# Mutating a minibinder against a Psychrobacter protein

The starting design is a helical minibinder of 79 residues, which lays its second helix against the target, a septum formation-related domain-containing protein from Psychrobacter.

Target: MKYRWVAMMMLAILGVSCSQQDSQSIVVDSEVNDLLVGMCFDDPSEEDIIIDEARNTAADNFPIVDCQALHDNEIYYIFNLPEAKEYVETETLLNSMLDVCEDKFKGYVGKSYKKSYYEMSVLTPTVTSWEDGDREVVCYAFHPNGKKIDFPLKDINE

Starting design: MDELTKQLEAFADEIAEAIEKLSGRTDSEEEKRRLEVLAAQLEYLAFFYREMGMDAEEVQEELDEIKEEFREVIKEVEQ

All structures and outcomes here are computed, and none is confirmed by experiment.

The binder's Phe48 sits in a hydrophobic patch formed by the target's Phe79, Leu81, Leu93, Ser96, Met97 and Val100. The binder's Tyr44, Phe47 and Met52 pack around it, while earlier turns of the helix follow a target loop that includes Ala84, Glu86 and Val88. Each mutant is made from and compared with the current lead, initially this design.

## Mutant 1

Claim: the mutant with Glu36Met and Phe48Tyr binds better than the current lead. Agree or disagree?

Prediction: Disagree; it binds far worse. Met36 removes a negative charge near the target's Glu86, and Tyr48 adds a hydroxyl to the ring in the hydrophobic patch. No reliable binding pose emerges, and this pair alone cannot show which mutation is responsible.

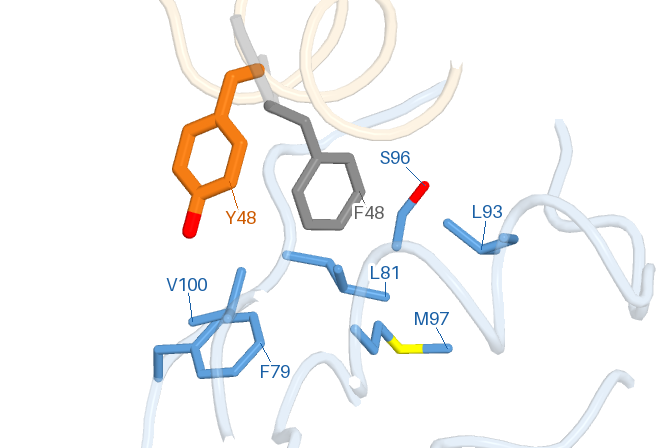
Phe48Tyr near the target's Phe79, Leu93 and Val100, with the old side chain gray, the new one orange and target residues blue. Dashes in these pictures mark polar contacts in a single prediction; only those that persist from model to model count as bonds in the text.

## Mutant 2

Does Phe48Tyr alone make a better binder?

Prediction: No, a far worse one. The hydroxyl is enough to leave the binder without a dependable placement, probably because burying a polar group among mostly nonpolar side chains is costly.

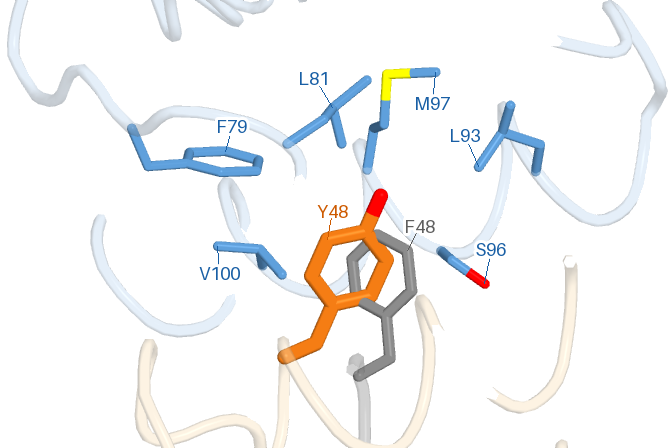
Phe48Tyr among the target's Phe79, Leu81, Leu93 and Met97.

## Mutant 3

Is binding better after Tyr44Gly, or not?

Prediction: Not. It's far worse. Tyr44 rests against the target's Pro82, Ala84, Leu93 and Trp130 and hydrogen-bonds to the backbone of Glu86. Glycine removes that entire side chain and may also loosen the helix, and the mutant's pose is uncertain.

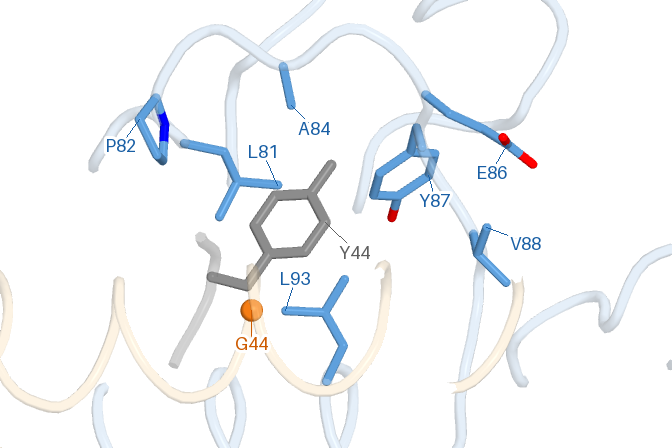
Tyr44Gly beside the target's Pro82, Ala84, Glu86 and Leu93.

## Mutant 4

Would one expect Glu43Phe to bind less well than the current lead?

Prediction: No, comparable binding is expected. Phenylalanine keeps glutamate's contact with the target's Ala84 and adds Pro82, while the binder's Met54 meets the target's Ser96. The extra packing brings no evident benefit, so Glu43 stays.

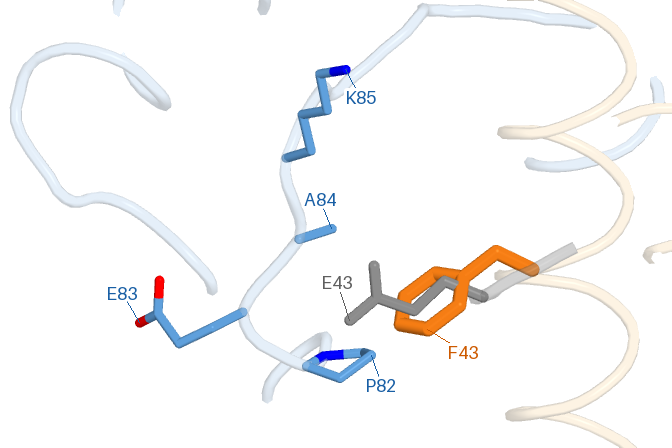
Glu43Phe beside the target's Pro82 and Ala84.

## Mutant 5

Claim: Met52Lys improves on the current lead. Agree or disagree?

Prediction: Disagree; it's about equal. Lysine's long hydrocarbon stem apparently stands in for methionine against the target's Phe79 and Val100. New hydrogen bonds join Lys52 to the target's Tyr77 and the binder's Glu62 to the target's Thr92, yet the lead is unchanged.

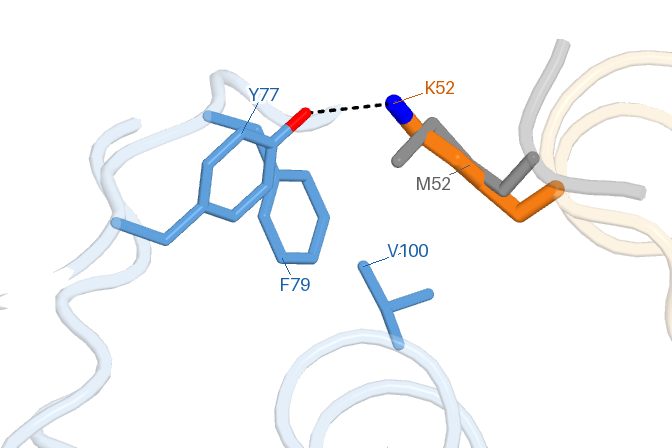
Met52Lys near the target's Tyr77, Phe79 and Val100.

## Mutant 6

Does Phe47Val make a better binder?

Prediction: No, a worse one. Phe47 lies against the target's Phe79 and Pro82. Valine is probably too short to span them, and the binder can no longer be placed with confidence.

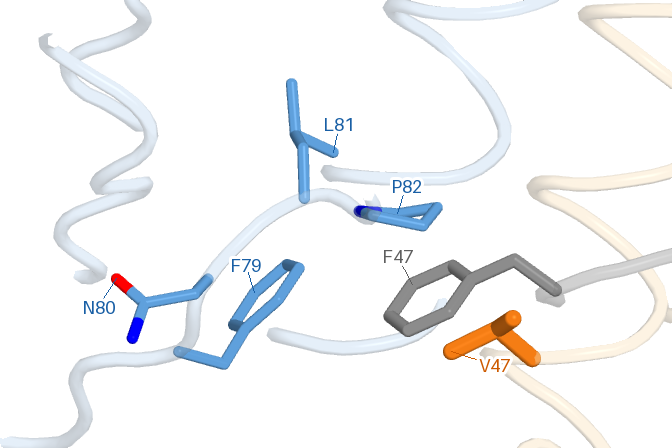
Phe47Val beside the target's Phe79 and Pro82.

## Mutant 7

Is binding better after Met52Phe, or not?

Prediction: Better, yes. Phenylalanine retains methionine's contacts with the target's Phe79 and Val100 and also reaches Tyr77. A broad nonpolar ring seems to suit these aromatic strand residues. This mutant becomes the current lead.

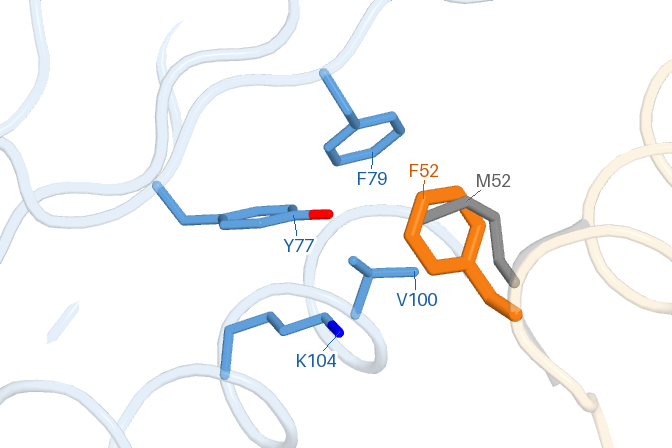
Met52Phe near the target's Tyr77, Phe79, Val100 and Lys104.

## Mutant 8

Would one expect Phe47Leu to weaken binding?

Prediction: Yes, much weaker binding is expected. In the current lead, Phe47 touches the target's Phe79, Leu81 and Pro82. Leucine yields no trustworthy pose, suggesting that the site needs the ring's flat shape as well as its hydrophobicity.

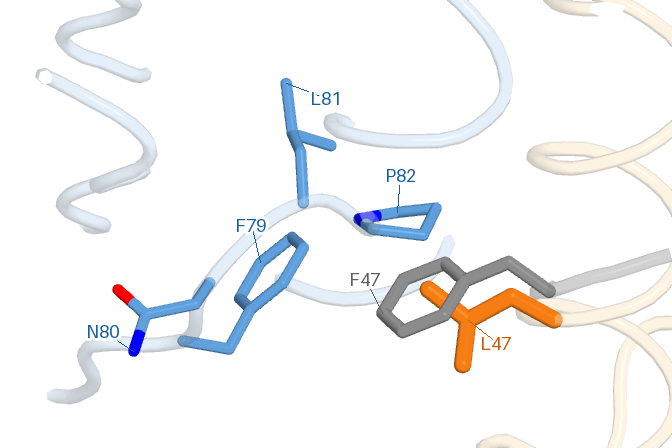
Phe47Leu beside the target's Phe79, Leu81 and Pro82.

## Mutant 9

Claim: Ala16Asp gives a better binder than the current lead. Agree or disagree?

Prediction: Disagree; the two are about equal. Position 16 lies on the binder's first helix, where neither alanine nor aspartate makes lasting contact with the target in this design. The lead stands.

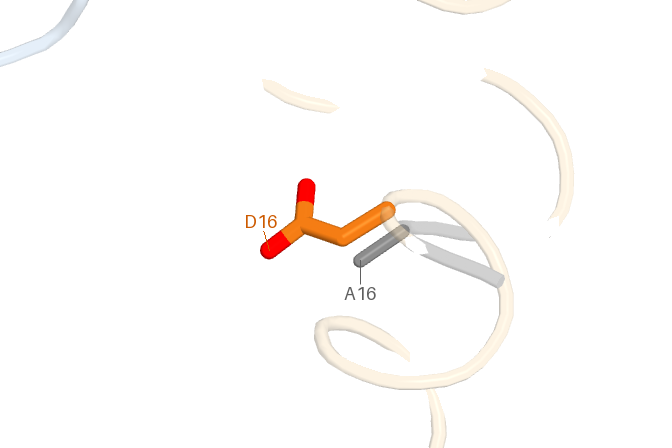
Ala16Asp, with no target residue close enough to draw.

## Mutant 10

Do Phe47Ile and Phe48Trp together make a better binder?

Prediction: No, a far worse one. Both original rings contact the target's Phe79 and Leu81, and without them no convincing pose is found. Isoleucine may cover too little and tryptophan may crowd the patch, but their effects cannot be separated.

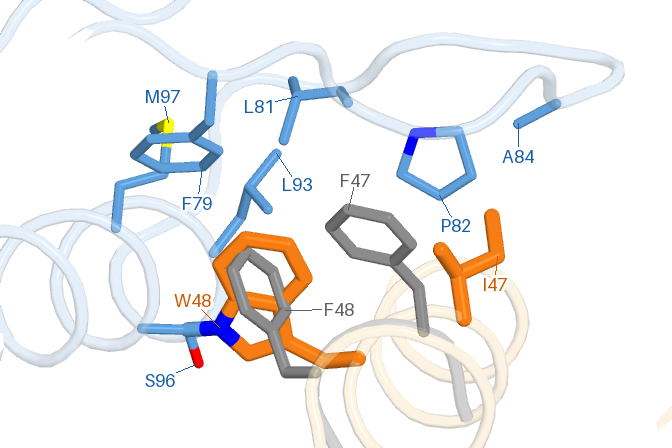
Phe47Ile and Phe48Trp near the target's Phe79, Leu81, Pro82 and Leu93.

## Mutant 11

Is binding better after Glu43Thr, or not?

Prediction: Far better, yes. Position 43 trades the target's Ala84 for Pro82. The binder's Glu36 and Val37 gain packing against the target's Lys85 and Glu86, respectively, while its Phe47 leaves the target's Leu81.

Phe43 also reaches Pro82 without benefit, so that contact alone is no explanation. Perhaps a smaller side chain lets the helix settle against the loop. This mutant becomes the current lead.

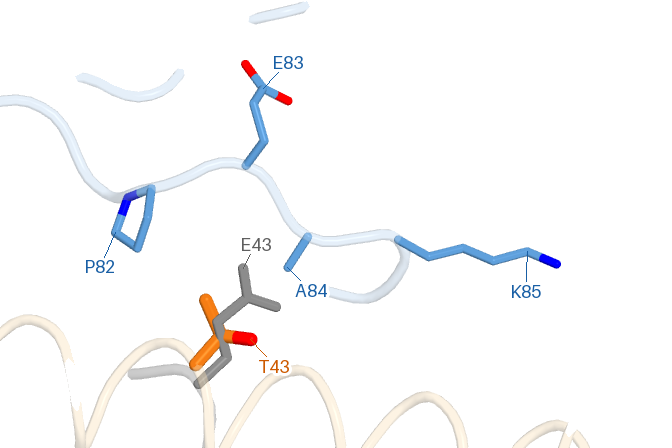
Glu43Thr beside the target's Pro82, Glu83, Ala84 and Lys85.

## Mutant 12

Would one expect Phe47Tyr with Phe52Val to bind less well than the current lead?

Prediction: Yes, far less well. Tyr47 keeps the target's Pro82 but loses Phe79, while Val52 still touches the target's Tyr77, Phe79 and Val100, with a backbone hydrogen bond replacing the packing on Lys104.

The binder shifts: its Gln41 gains a hydrogen bond to the target's Thr90, but its Glu36 loses a salt bridge to the target's Lys85. Poorer aromatic packing is a plausible cause, though neither mutation is isolated.

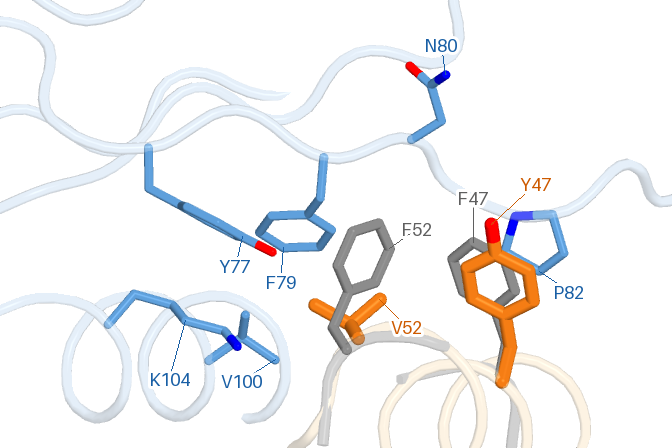
Phe47Tyr and Phe52Val near the target's Tyr77, Phe79 and Pro82, with the old binder laid onto the new pose.

## Mutant 13

Claim: the Ala39Ser mutant binds better than the current lead. Agree or disagree?

Prediction: Disagree; it's about equal. Although position 39 is on the second helix, neither side chain consistently touches the target here. Ala39 stays.

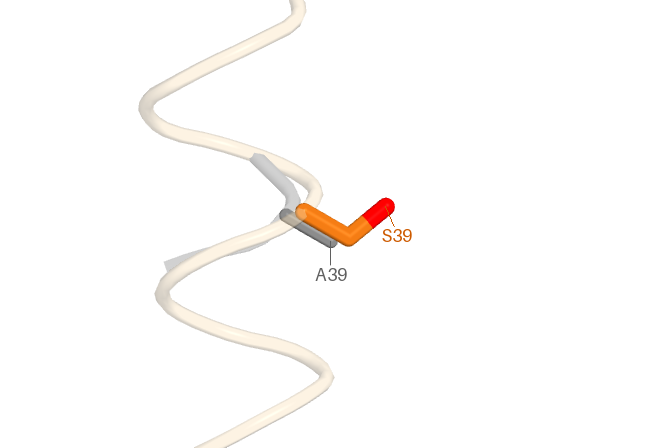
Ala39Ser, with no target residue near enough to show.

## Mutant 14

Do Ala16Asp and Ala40Ser together make a better binder?

Prediction: Yes, they do. Position 16, previously out of contact, forms a salt bridge with the target's Lys85. Ser40 keeps alanine's packing against the target's Glu86 and adds hydrogen bonds to the backbone of Lys85 and Glu86. The binder's Ile19 and Ala39 also close on Lys85, although its Glu36 loses a salt bridge and its Tyr44 a hydrogen bond.

A small hydroxyl plausibly suits exposed loop backbone. Ala16Asp alone makes no difference on an earlier lead, but Ala40Ser is untested alone, so the gain may need both. Both enter the current lead.

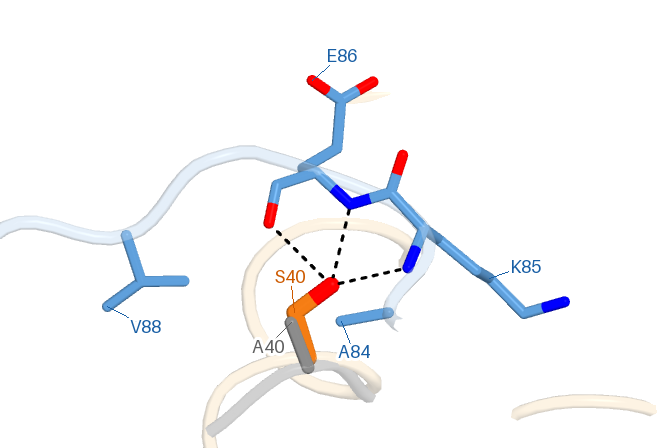
Ala40Ser beside the target's Lys85 and Glu86.

## Mutant 15

Is binding better after Gln41Glu and Phe48Leu, or not?

Prediction: Not. It's far worse. Glu41 touches the target's Val88 just as glutamine does, but of the whole patch around Phe48, leucine reaches only the target's Ser96. That lost packing is the likelier cause, though the added charge may contribute.

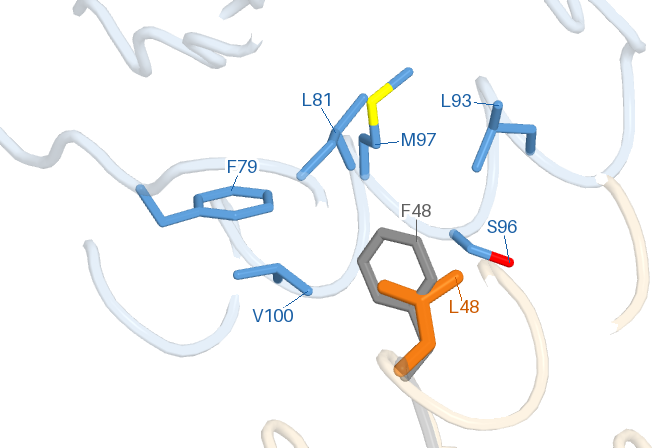
Phe48Leu among the target's Phe79, Leu93, Ser96 and Val100.

## Mutant 16

Would one expect Phe52His to bind less well than the current lead?

Prediction: Yes, weaker binding is expected. Histidine holds on to the target's Phe79 and Val100 but loses Tyr77, and contacts along the target loop rearrange. Its smaller, more polar ring probably covers this surface less well.

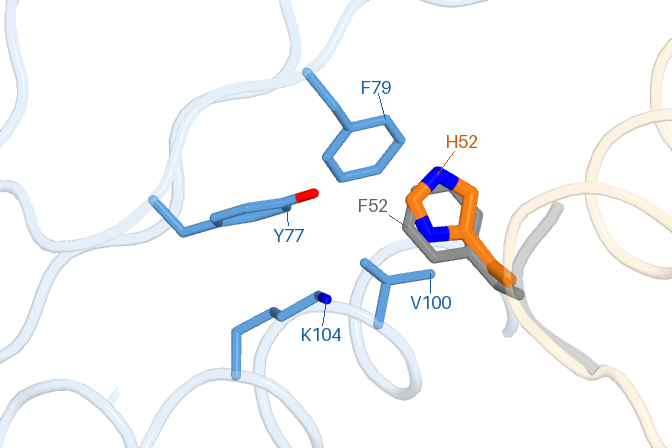
Phe52His near the target's Tyr77, Phe79 and Val100.

## Mutant 17

Claim: Ala39Ser improves binding when made on the current lead. Agree or disagree?

Prediction: Disagree; binding is about equal. Ala39 now touches the target's Lys85, and serine does the same without adding a hydrogen bond. The binder's Glu36 and Ser40 lose packing against the target's Glu86 at no evident cost. Ala39 stays.

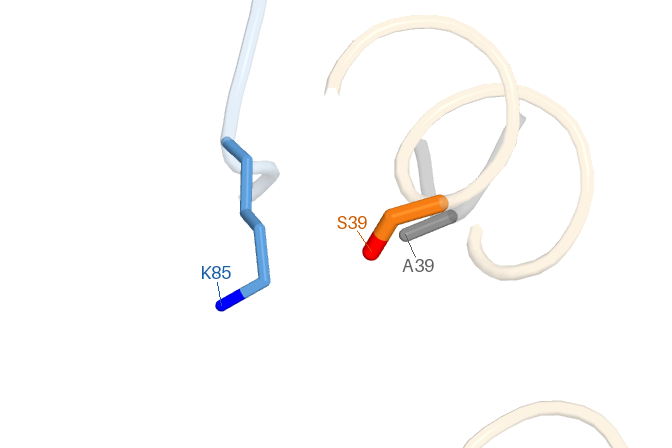
Ala39Ser beside the target's Lys85.

## Mutant 18

Do Thr26Lys and Phe48Leu together make a better binder?

Prediction: No, a far worse one. Position 26, in a binder loop, has no stable target contact before or after. Leu48 merely grazes the target's Ser96 and Val100. As in mutant 15, an underfilled patch is the probable cause, although Phe48Leu is never tested alone.

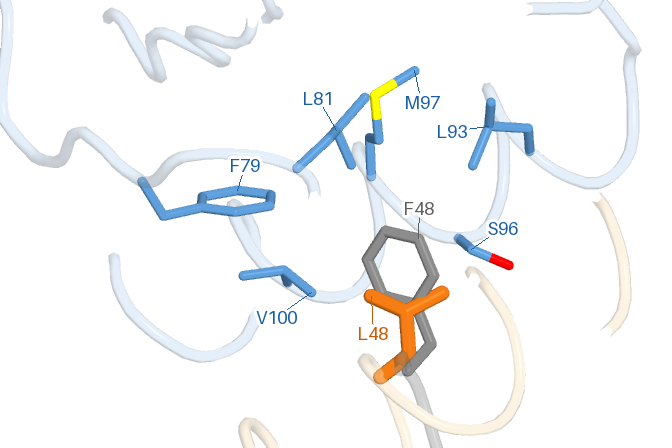
Phe48Leu near the target's Leu81, Ser96, Met97 and Val100.

## What does this target want from a binder?

The best design is mutant 14, which carries Ala16Asp, Ala40Ser, Glu43Thr and Met52Phe. It has a confidently modelled interface and is predicted to bind far better than the starting design.

Final design: MDELTKQLEAFADEIDEAIEKLSGRTDSEEEKRRLEVLASQLTYLAFFYREFGMDAEEVQEELDEIKEEFREVIKEVEQ

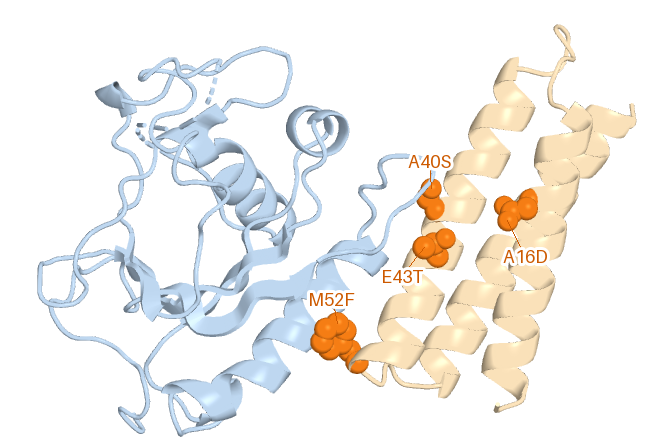
The final complex, with the target pale blue, the binder pale orange and side chains that differ from the start as orange spheres.

The predictions favor an aromatic cluster on the binder's second helix. Phe48 fills the hydrophobic patch, Phe47 spans the target's Phe79 and Pro82, Phe52 covers the target's Tyr77, Phe79 and Val100, and Tyr44 links the target's loop to its Leu93. Along that loop they favor small polar side chains: Thr43, and Ser40 in combination with Asp16, which pairs with the target's Lys85.

They disfavor removing the ring at binder position 44, aliphatic replacements at 47, a hydroxyl at 48 and histidine at 52. Leucine and tryptophan at 48 also look unpromising, though both appear only alongside other mutations. Extra contacts alone do not ensure better predicted binding, so the favored approach is to preserve the aromatic cluster and refine the fit around it.